# Nanobody variants against spiro-conjugate synthase

The target was spiro-conjugate synthase: MTTPQIDERAMEAGAAALQETIVDPGPLDVTALAVAAALAAGLHSAADDPAAALDKCIVLDELTEFAEKLVVHDRPGGIGTTVEYVEVYEDASGVRLGTATGNAVVLKMEPHMWQFHQSVSELADGSFEAVGVIDCTAMLRRMTQVLRVTGRSGRYAGKSGFMTLAISDPNQRPPHYSVQVVLC

The starting nanobody, numbered sequentially along its chain, was: EVQLVESGGGLVQPGRSLTLSCAASGFDLRSYIMGWYRQAPGKQRELVAAILGSAPYYADSVKGRFTISRDNAKNSIYLQMNSLRPEDTALYYCAADFPFYFPDTVYWGQGTQVTVSS

The two are predicted to dock like this:
């Protein structure tokens, strides 16, 4: 059995259906993200009082992130390609807030490209780490990606939560990403 | 040496079709976002279609009329343009970008002109 026609057609139909049903979700609600981060940190009452949970968390909202430096180590066929990067954070006014230094590895190419990312962000008031898988194919369609975040130093020490990323303007070069970070 | 070479542009009447081609050399296009951009006179360059792996993306203005595809054996991408309209008139560029990258990972072709007019 060398040509399983059903499998190829099912894959194509699934990809087309996904494209037609994908809706730009926009930025996540930071209150909901704060509740999730607080619950993950063991603050079990956070679901009962979301506003109080948000007050106990550090929220970095309306951030923009883009690459400043990049080194790609290609591998044939894509899988196992690694990248090392430095990215810049800016606020809504374009003021530089800090950097993220990290790396990624391509885990798969089909049906979606996945990259596993690890980074450390350095801001004026401390640092945090971000780790997780980014679905690059979904992000090209402006679907929000979520990474796990752990505080390392300063204001963020002892806290954990989530970072969200989404492409804001697919025509902009370099590509810019809308970013939210919540630590509790 | 990285090179992207577009071809297939021309003058066509409204409602007709064209196929653009972009041949890549000097890199394996599989791990890149391969895209078609266009620039009309006096306007900014805009993304028309992109493909990463086998998953395409289209700008709303061309969805349903244009199809991007990839041929790995020829290290090439294509843009099938159907039901062309005068507003599709532009210089069309092929581009390659690696996700999350700036600016040394963006490769551009020289462009191929598409003119849609009676």
């Amino acid at each position: 059995m060398t040509t399983p026609q059903i499998d190829e057609r099912a894959m194509e139909a699934g990809a087309a259906a996904l494209q037609e049903t994908i809706v730009d979700p926009g930025p996540l609600d930071v209150t909901a993200l704060a509740v999730a981060a607080a619950l993950a940190a063991g603050l079990h009452s956070a679901a009962d009082d979301p506003a109080a949970a948000l007050d106990k968390c550090i929220v970095l909202d309306e951030l923009t992130e883009f690459a400043e430096k990049l080194v790609v180590h290609d591998r044939p066929g894509g899988i196992g390609t690694t990248v090392e990067y430095v990215e810049v954070y800016e606020d809504a006014s374009g003021v530089r807030l800090g950097t993220a230094t990290g790396n990624a590895v391509v885990l798969k190419m089909e049906p979606h490209m996945w990259q596993f990312h690890q980074s450390v962000s350095e801001l004026a008031d401390g640092s945090f780490e971000a780790v997780g898988v980014i679905d690059c194919t979904a992000m090209l369609r402006r679907m929000t990606q979520v990474l796990r975040v752990t505080g390392r130093s300063g204001r963020y020490a002892g806290k954990s939560g989530f970072m969200t990323l989404a492409i804001s303007d697919p025509n902009q070069r370099p590509p810019h990403y809308s970013v939210q970070v919540v630590l509790c | 040496e990285v090179q992207l070479v577009e071809s297939g542009g021309g003058l066509v009447q409204p409602g007709r079709s064209l196929t653009l081609s972009c041949a890549a050399s000097g890199f394996d296009l599989r791990s890149y976002i391969m895209g078609w951009y266009r620039q009309a006179p006096g306007k900014q360059r805009e993304l028309v279609a992109a493909i990463l792996g086998s998953a395409p993306y289209y700008a709303d203005s061309v969805k349903g009329r244009f199809t991007i595809s990839r041929d790995n054996a020829k290290n090439s991408i294509y843009l099938q343009m159907n039901s062309l309209r005068p507003e599709d008139t532009a210089l069309y560029y092929c581009a390659a970008d690696f996700p999350f990258y700036f600016p040394d990972t963006v490769y551009w072709g020289q462009g191929t002109q598409v003119t849609v007019s009676s």

All structures and binding changes came from computational predictions, and none was measured.

## The CDR2 edge and neighbouring loops

In round 1, the binder edits P56T and Y57L strengthened the predicted association relative to the start, which could not be placed reliably on the target. L57 now lay against target L140 and P170, a nonpolar patch suited to leucine, while T56 made no lasting contact. Either edit could have helped, and the pair became the reference, the design on which further edits were made.

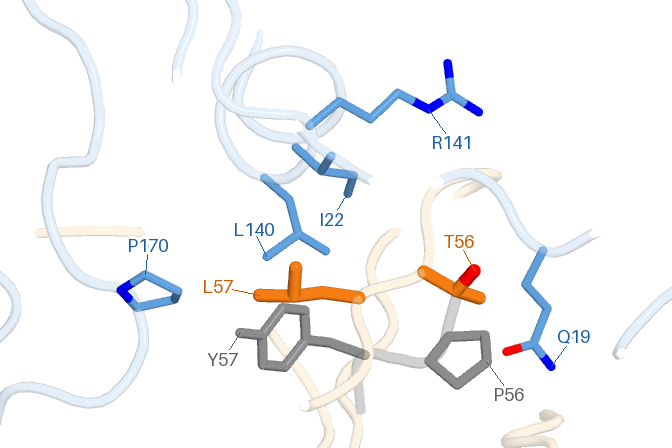
Y57L and P56T near target L140 and P170, with old side chains gray, new ones orange and target residues blue. These views use one predicted model apiece and draw its polar contacts as dashes; the text follows the consensus of the predictions, so the two can differ.

For the D28T and F102S variant of round 2, computed binding stayed about the same, and the reference was retained. Binder position 28 still only grazed the loop around target G77. In CDR3, F102 had rested on target P175, whereas S102 met L70. The pose shifted and binder F100 reached target P175, perhaps compensating for the missing ring.

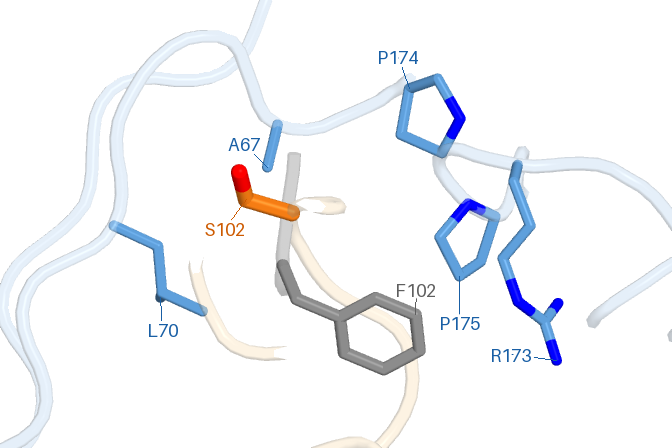
F102S beside target L70, R173 and P175.

## CDR3 and the target's strands

With S54Q, F100K and Y101L in round 3, the complex was predicted to be less stable, and the edits were dropped. K100 formed a salt bridge with target E87 but gave up the phenylalanine's contact with C136, and L101 no longer reached target H117. Q54 lost the serine's hydrogen bond to target P111 and held R141 only through its backbone. These losses may have outweighed the new charge pair.

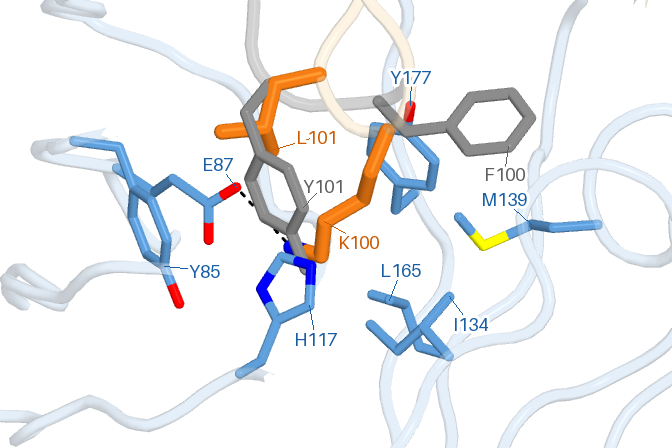
F100K and Y101L among target E87, H117, M139 and Y177.

Round 4 introduced Y58Q and P103I, and predicted affinity was roughly maintained. I103 extended along target A67 to L70, where proline had met only L70, but Q58 merely brushed target Q19, on which tyrosine had rested. Gain and loss may have cancelled, and neither edit was kept.

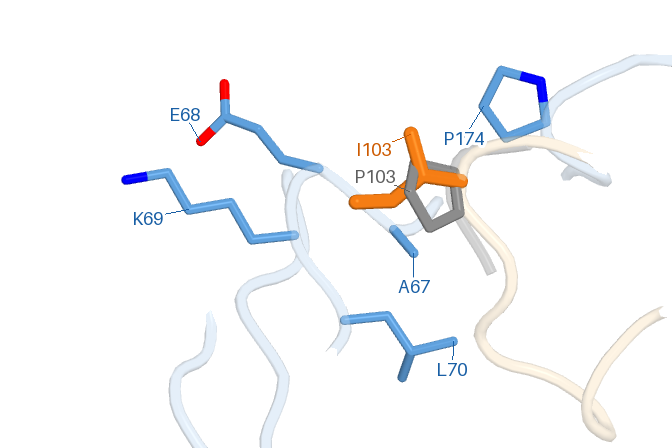
P103I along target A67, E68, K69 and L70.

Following P99T, F100Y and Y107L in round 5, the modelled complex was less stable than the reference. P99 had fitted against target M113 and C136, with its backbone hydrogen-bonded to Q115; T99 held none of these. The binder adopted a different pose, with Y100 against target L140, I167 and P175, while position 107 had no steady partner before or after. Proline's rigidity may have shaped the loop, though it was not tested alone.

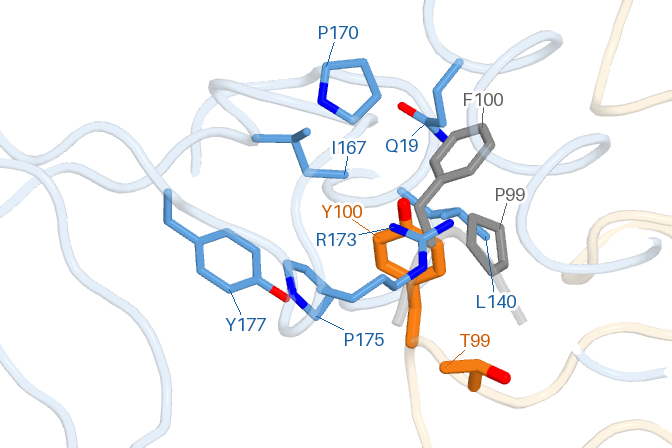
F100Y and P99T near target L140, I167 and P175, with the old binder laid onto the new pose.

## CDR1 and the loop around target D74

Relative to the reference, R30N and Y32K in round 6 left the predicted association essentially unchanged and were not adopted. K32 replaced the tyrosine's hydrogen bond to target D74 with a salt bridge, and position 30 remained marginal in a shifted pose. Pairing charges means stripping water from them, which may explain why the exchange brought no clear benefit.

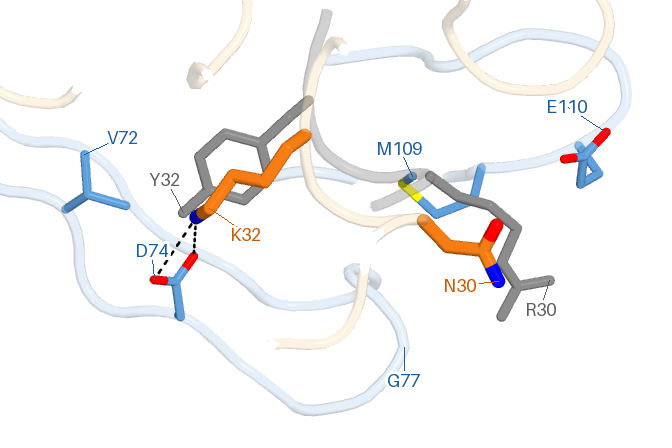
Y32K and R30N near target D74, G77 and M109.

For the S31W, P99Q and F102I variant of round 7, predicted binding strength fell. W31 covered target V72, D74, T81, M109 and M113, where serine had hardly made contact. However, Q99 lost the proline's nonpolar contacts with target M113 and C136, and I102 met target R173 and P174 instead of P175. The pose shifted and binder L52 left target T137, so the added bulk may have come at the expense of fit elsewhere.

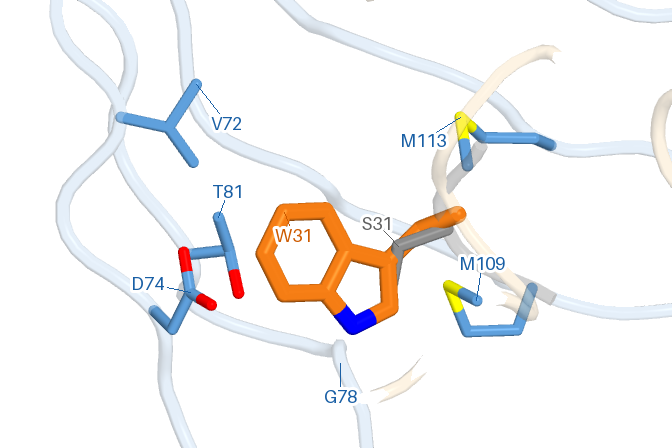
S31W against target V72, D74, T81, M109 and M113.

## The CDR3 tip and target Y177

Once the binder acquired F100V and Y101F in round 8, the complex was predicted to be far more stable, and this variant became the reference. V100 kept the contacts with target C136 and M139 and added both packing and a backbone hydrogen bond to Y177. F101, lacking the hydroxyl, left target Y85 and reached I134, L165 and Y177 while staying beside E87 and H117. A compact residue at 100 may have let both side chains settle against this largely nonpolar surface.

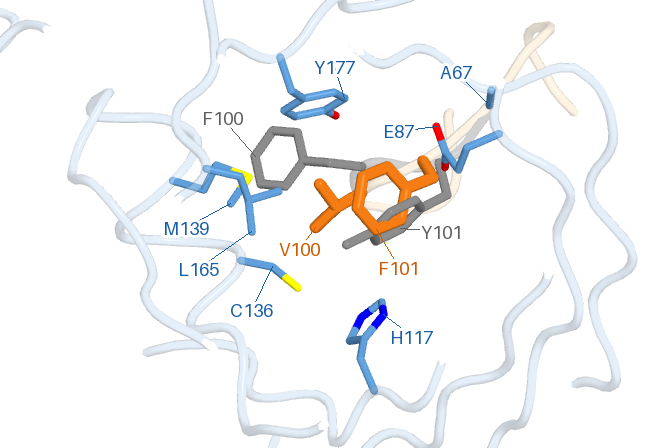
Y101F and F100V among target E87, C136, M139, L165 and Y177.

Round 9 brought S31I and F101Y, and computed affinity worsened. The restored tyrosine hydrogen-bonded to target E87 and H117 but lost the packing against I134, L165 and Y177, suggesting a poor trade. I31 gained contact with target D74 and G78, and its share in the result could not be separated.

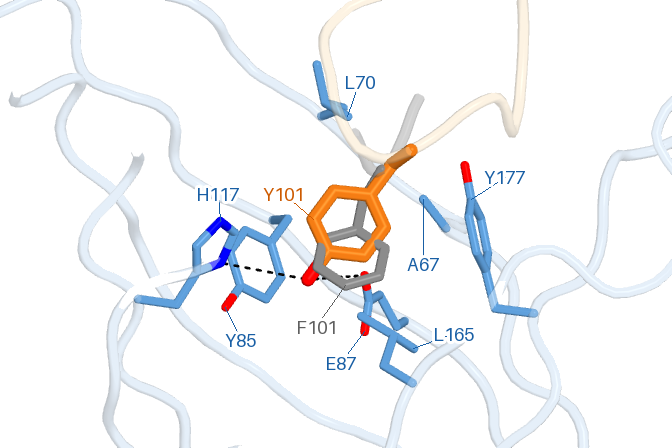
F101Y near target Y85, E87, H117 and Y177.

Following F98Y and F101A in round 10, the modelled complex was far less stable. A101 still touched target E87 and Y177 but fell short of H117, I134 and L165, probably leaving empty space. Y98 kept target V72 and V83 but lost L70 and T81, so both edits thinned the packing of CDR3.

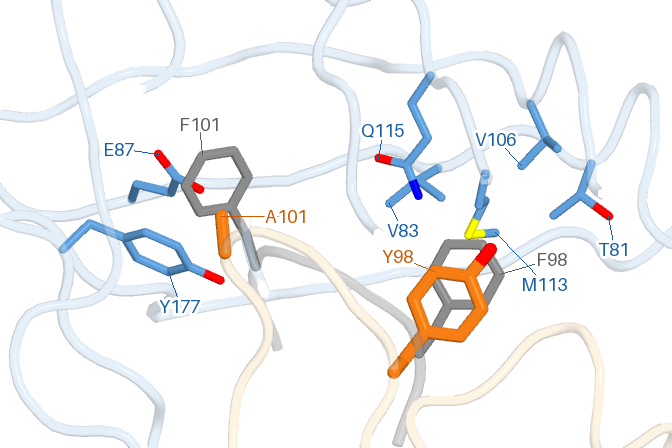
F101A and F98Y near target T81, V83, E87 and Y177.

Against the same reference, V100G and F101Y in round 11 greatly weakened the predicted association. G100 preserved the backbone hydrogen bond to target Y177 but had no side chain to cover C136 and M139. Y101 did reach target I134 and L165 this time, though not Y177. Lost valine packing and a more flexible loop were plausible causes.

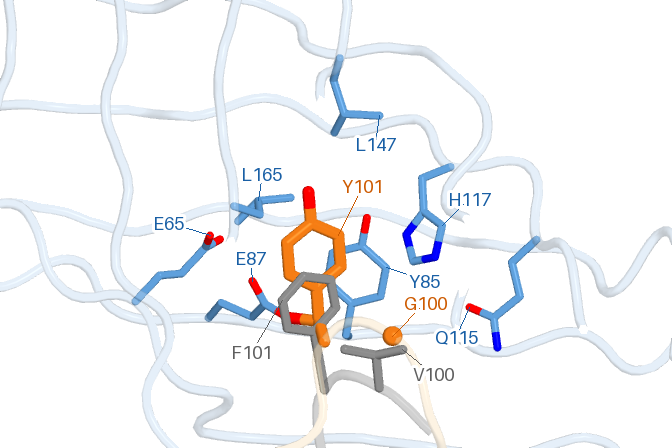
F101Y and V100G near target E65, Y85, E87 and L165.

## CDR2 and CDR3 around the target's C136 to R141 helix

For the S54D, T56P and F102S variant of round 12, predicted binding strength dropped sharply. D54 gained a salt bridge to target R141 and a hydrogen bond to H112 but lost the backbone pairing with P111. P56 only skimmed the surface, and S102 gave up the ring's packing on target R173 and P175. Binder Y37 also lost target R173, so loosening around that loop may have contributed.

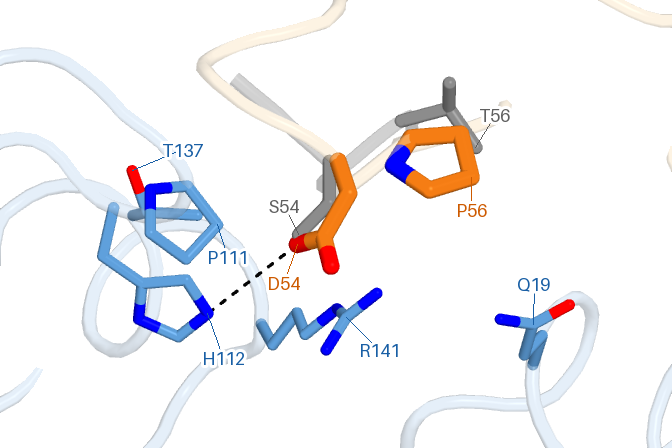
S54D and T56P near target P111, H112 and R141.

With S31V, L52F and T56P in round 13, the complex was expected to be less stable. Each new side chain added contact: V31 with target M109, F52 with target T137 and L140, and P56 with target A15. Yet binder S54 lost its backbone hydrogen bonds to target P111 and R141, suggesting that CDR2 could not take the edits without disturbing its polar contacts.

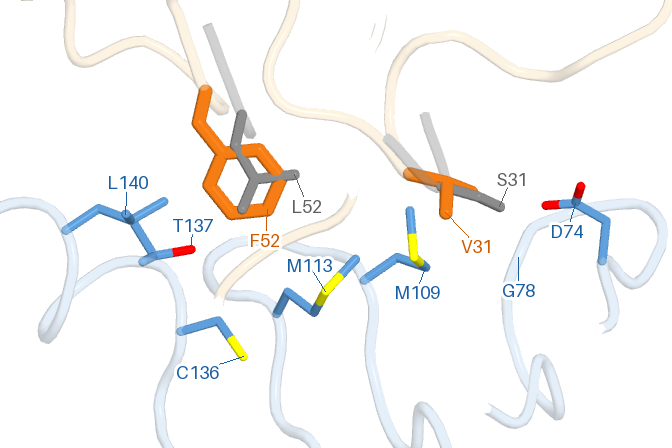
L52F and S31V near target M109, M113, T137 and L140.

Round 14 combined L52F, V100F and F101Y, and predicted affinity was far worse. In the reference, L52 and V100 both touched target C136, so larger rings might have crowded that spot. No reliable pose emerged, however, leaving no contacts with which to check this idea.

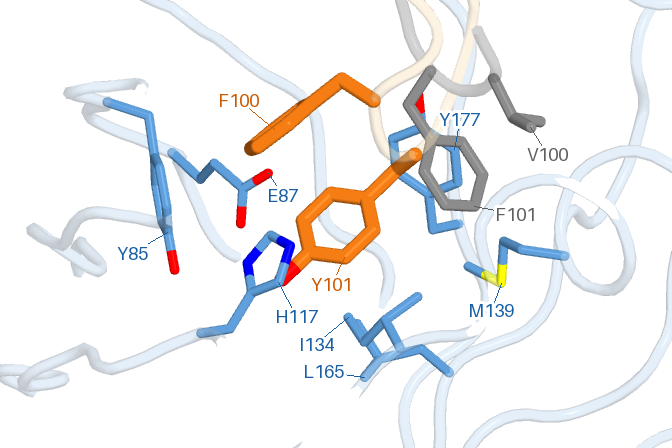
F101Y and V100F near target E87, M139 and Y177, with the old binder laid onto the new pose.

Following S54N, L57N and F101K in round 15, the modelled complex was more stable, and all three edits entered the reference. K101 kept the ring's contacts with target L165 and Y177 and formed salt bridges with E65 and E87. Lysine plausibly suited this site because its hydrocarbon stem could pack while its charged tip met the acids. N54 preserved the serine's hydrogen bonds and added one to target H112, whereas N57 kept target P170 but lost L140. No single edit could be credited.

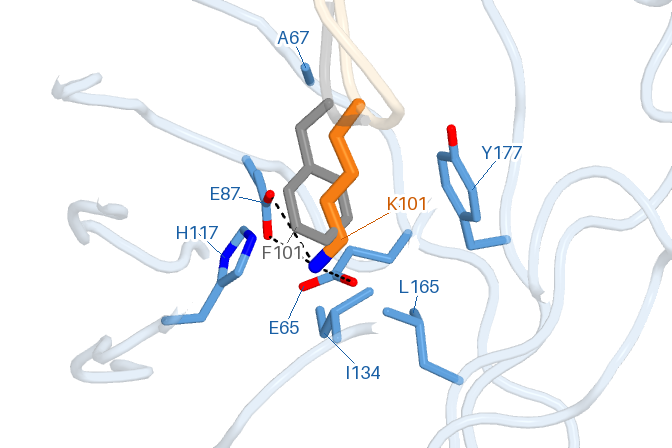
F101K among target E65, E87, L165 and Y177.

Relative to this new reference, N54D and V100L in round 16 weakened the predicted association. As before, D54 formed a salt bridge with target R141 but lost the backbone pairing with P111. L100 additionally reached target L140, while neighbouring K101 lost target L165 and its backbone hydrogen bond to Y177. The longer leucine may have nudged the tip out of place.

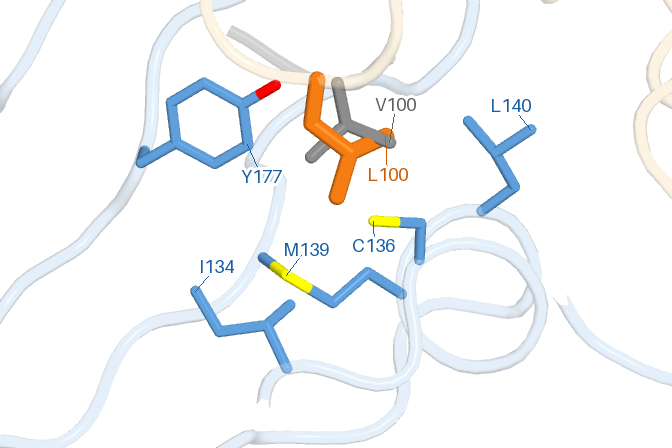
V100L against target C136, M139, L140 and Y177.

For the L52F, N57L and V100L variant of round 17, computed binding strength fell steeply. The pose shifted, F52 lost target C136 and the backbone hydrogen bond to T137, and L100 lost its backbone hydrogen bond to target Y177. Position 57 stayed on target P170. Extra bulk at binder positions 52 and 100 again seemed a likely burden.

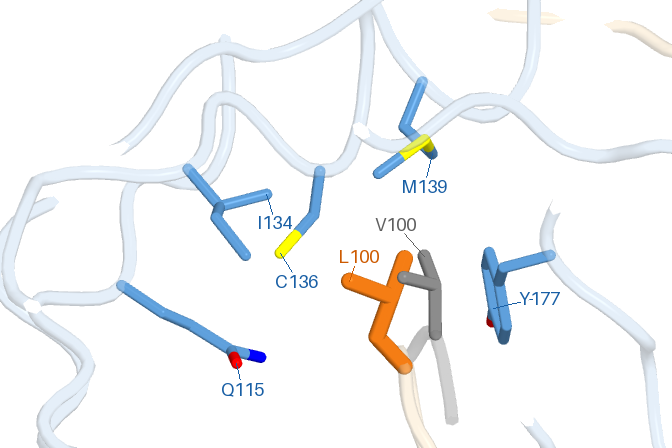
V100L beside target I134, C136, M139 and Y177.

## The rim of the interface

Once the binder acquired D28Q and Y58L in round 18, the complex was predicted to be far less stable. D28 had sat against target G77, which Q28 only brushed. L58 met target L18 but lacked the backbone hydrogen bond that Y58 had made to target N171. Framework residues Y37 and L47 also lost packing on target R173 and N171, respectively, suggesting that the disturbance spread beyond the edited sites.

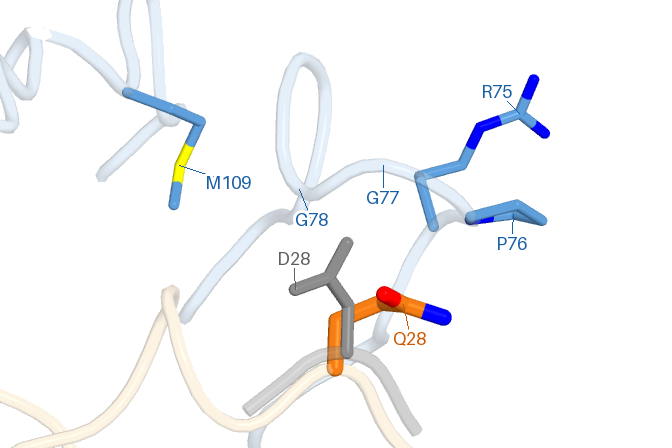
D28Q beside target R75, P76, G77 and G78.

Round 19 introduced S31L, Y32R and P103V, and predicted affinity worsened greatly. L31 gained packing on target D74, G78 and M109, while R32 exchanged the tyrosine's hydrogen bond and packing at target D74 for a salt bridge. V103 lost target L70. Binder D28 and R30 also lost their packing, so the larger side chains may have displaced CDR1.

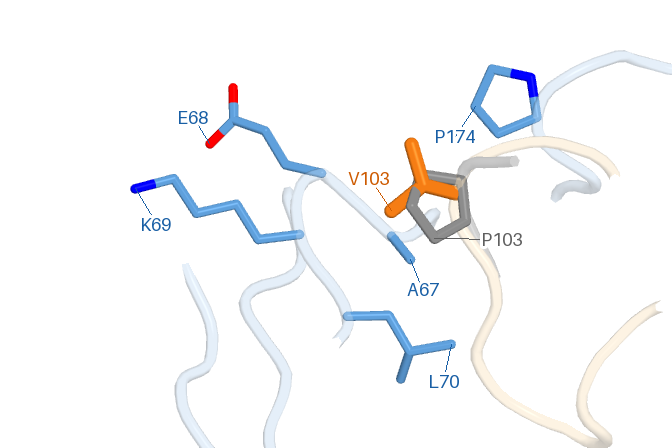
P103V along target A67, E68, K69 and L70.

## The whole interface

The best design came from round 15. It carried S54N, P56T, Y57N, F100V and Y101K relative to the start and was predicted to bind far better, with a confidently modelled interface.

Its sequence was: EVQLVESGGGLVQPGRSLTLSCAASGFDLRSYIMGWYRQAPGKQRELVAAILGNATNYADSVKGRFTISRDNAKNSIYLQMNSLRPEDTALYYCAADFPVKFPDTVYWGQGTQVTVSS

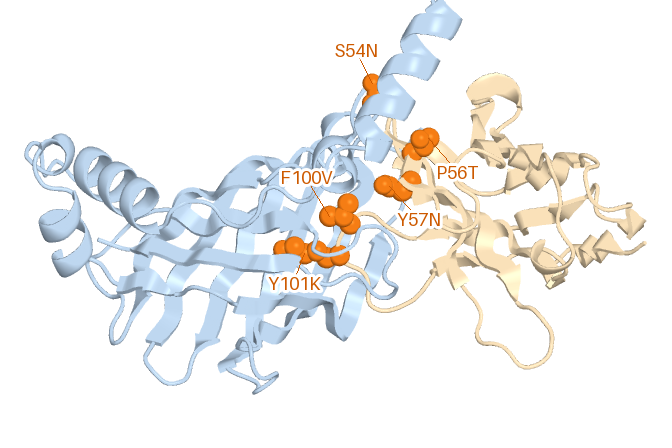
The final complex, with the target pale blue, the binder pale orange and side chains that differ from the start as orange spheres.

The predictions favored a closely fitted CDR3, although edits always came in groups and preferences at single positions remained inferences. Binder F98 and P99 supplied nonpolar packing on the target's strands, and a compact valine at 100 covered target C136, M139 and Y177. Position 101 did best with a side chain that packed on target L165 and Y177: phenylalanine, or lysine, which also paired with target E65 and E87.

Around that core, the predictions favored leucine at binder position 52 and a small, neutral hydrogen-bonding residue at 54, facing target P111 and R141. Binder Y32 held target D74, while binder Y37 and D97 held target R173. They disfavored variants with extra bulk at binder positions 31, 52 or 100, very small residues at 100 or 101, aspartate at 54, or a replacement for P99. New packing or a new salt bridge seldom improved predicted binding when backbone hydrogen bonds were lost in exchange.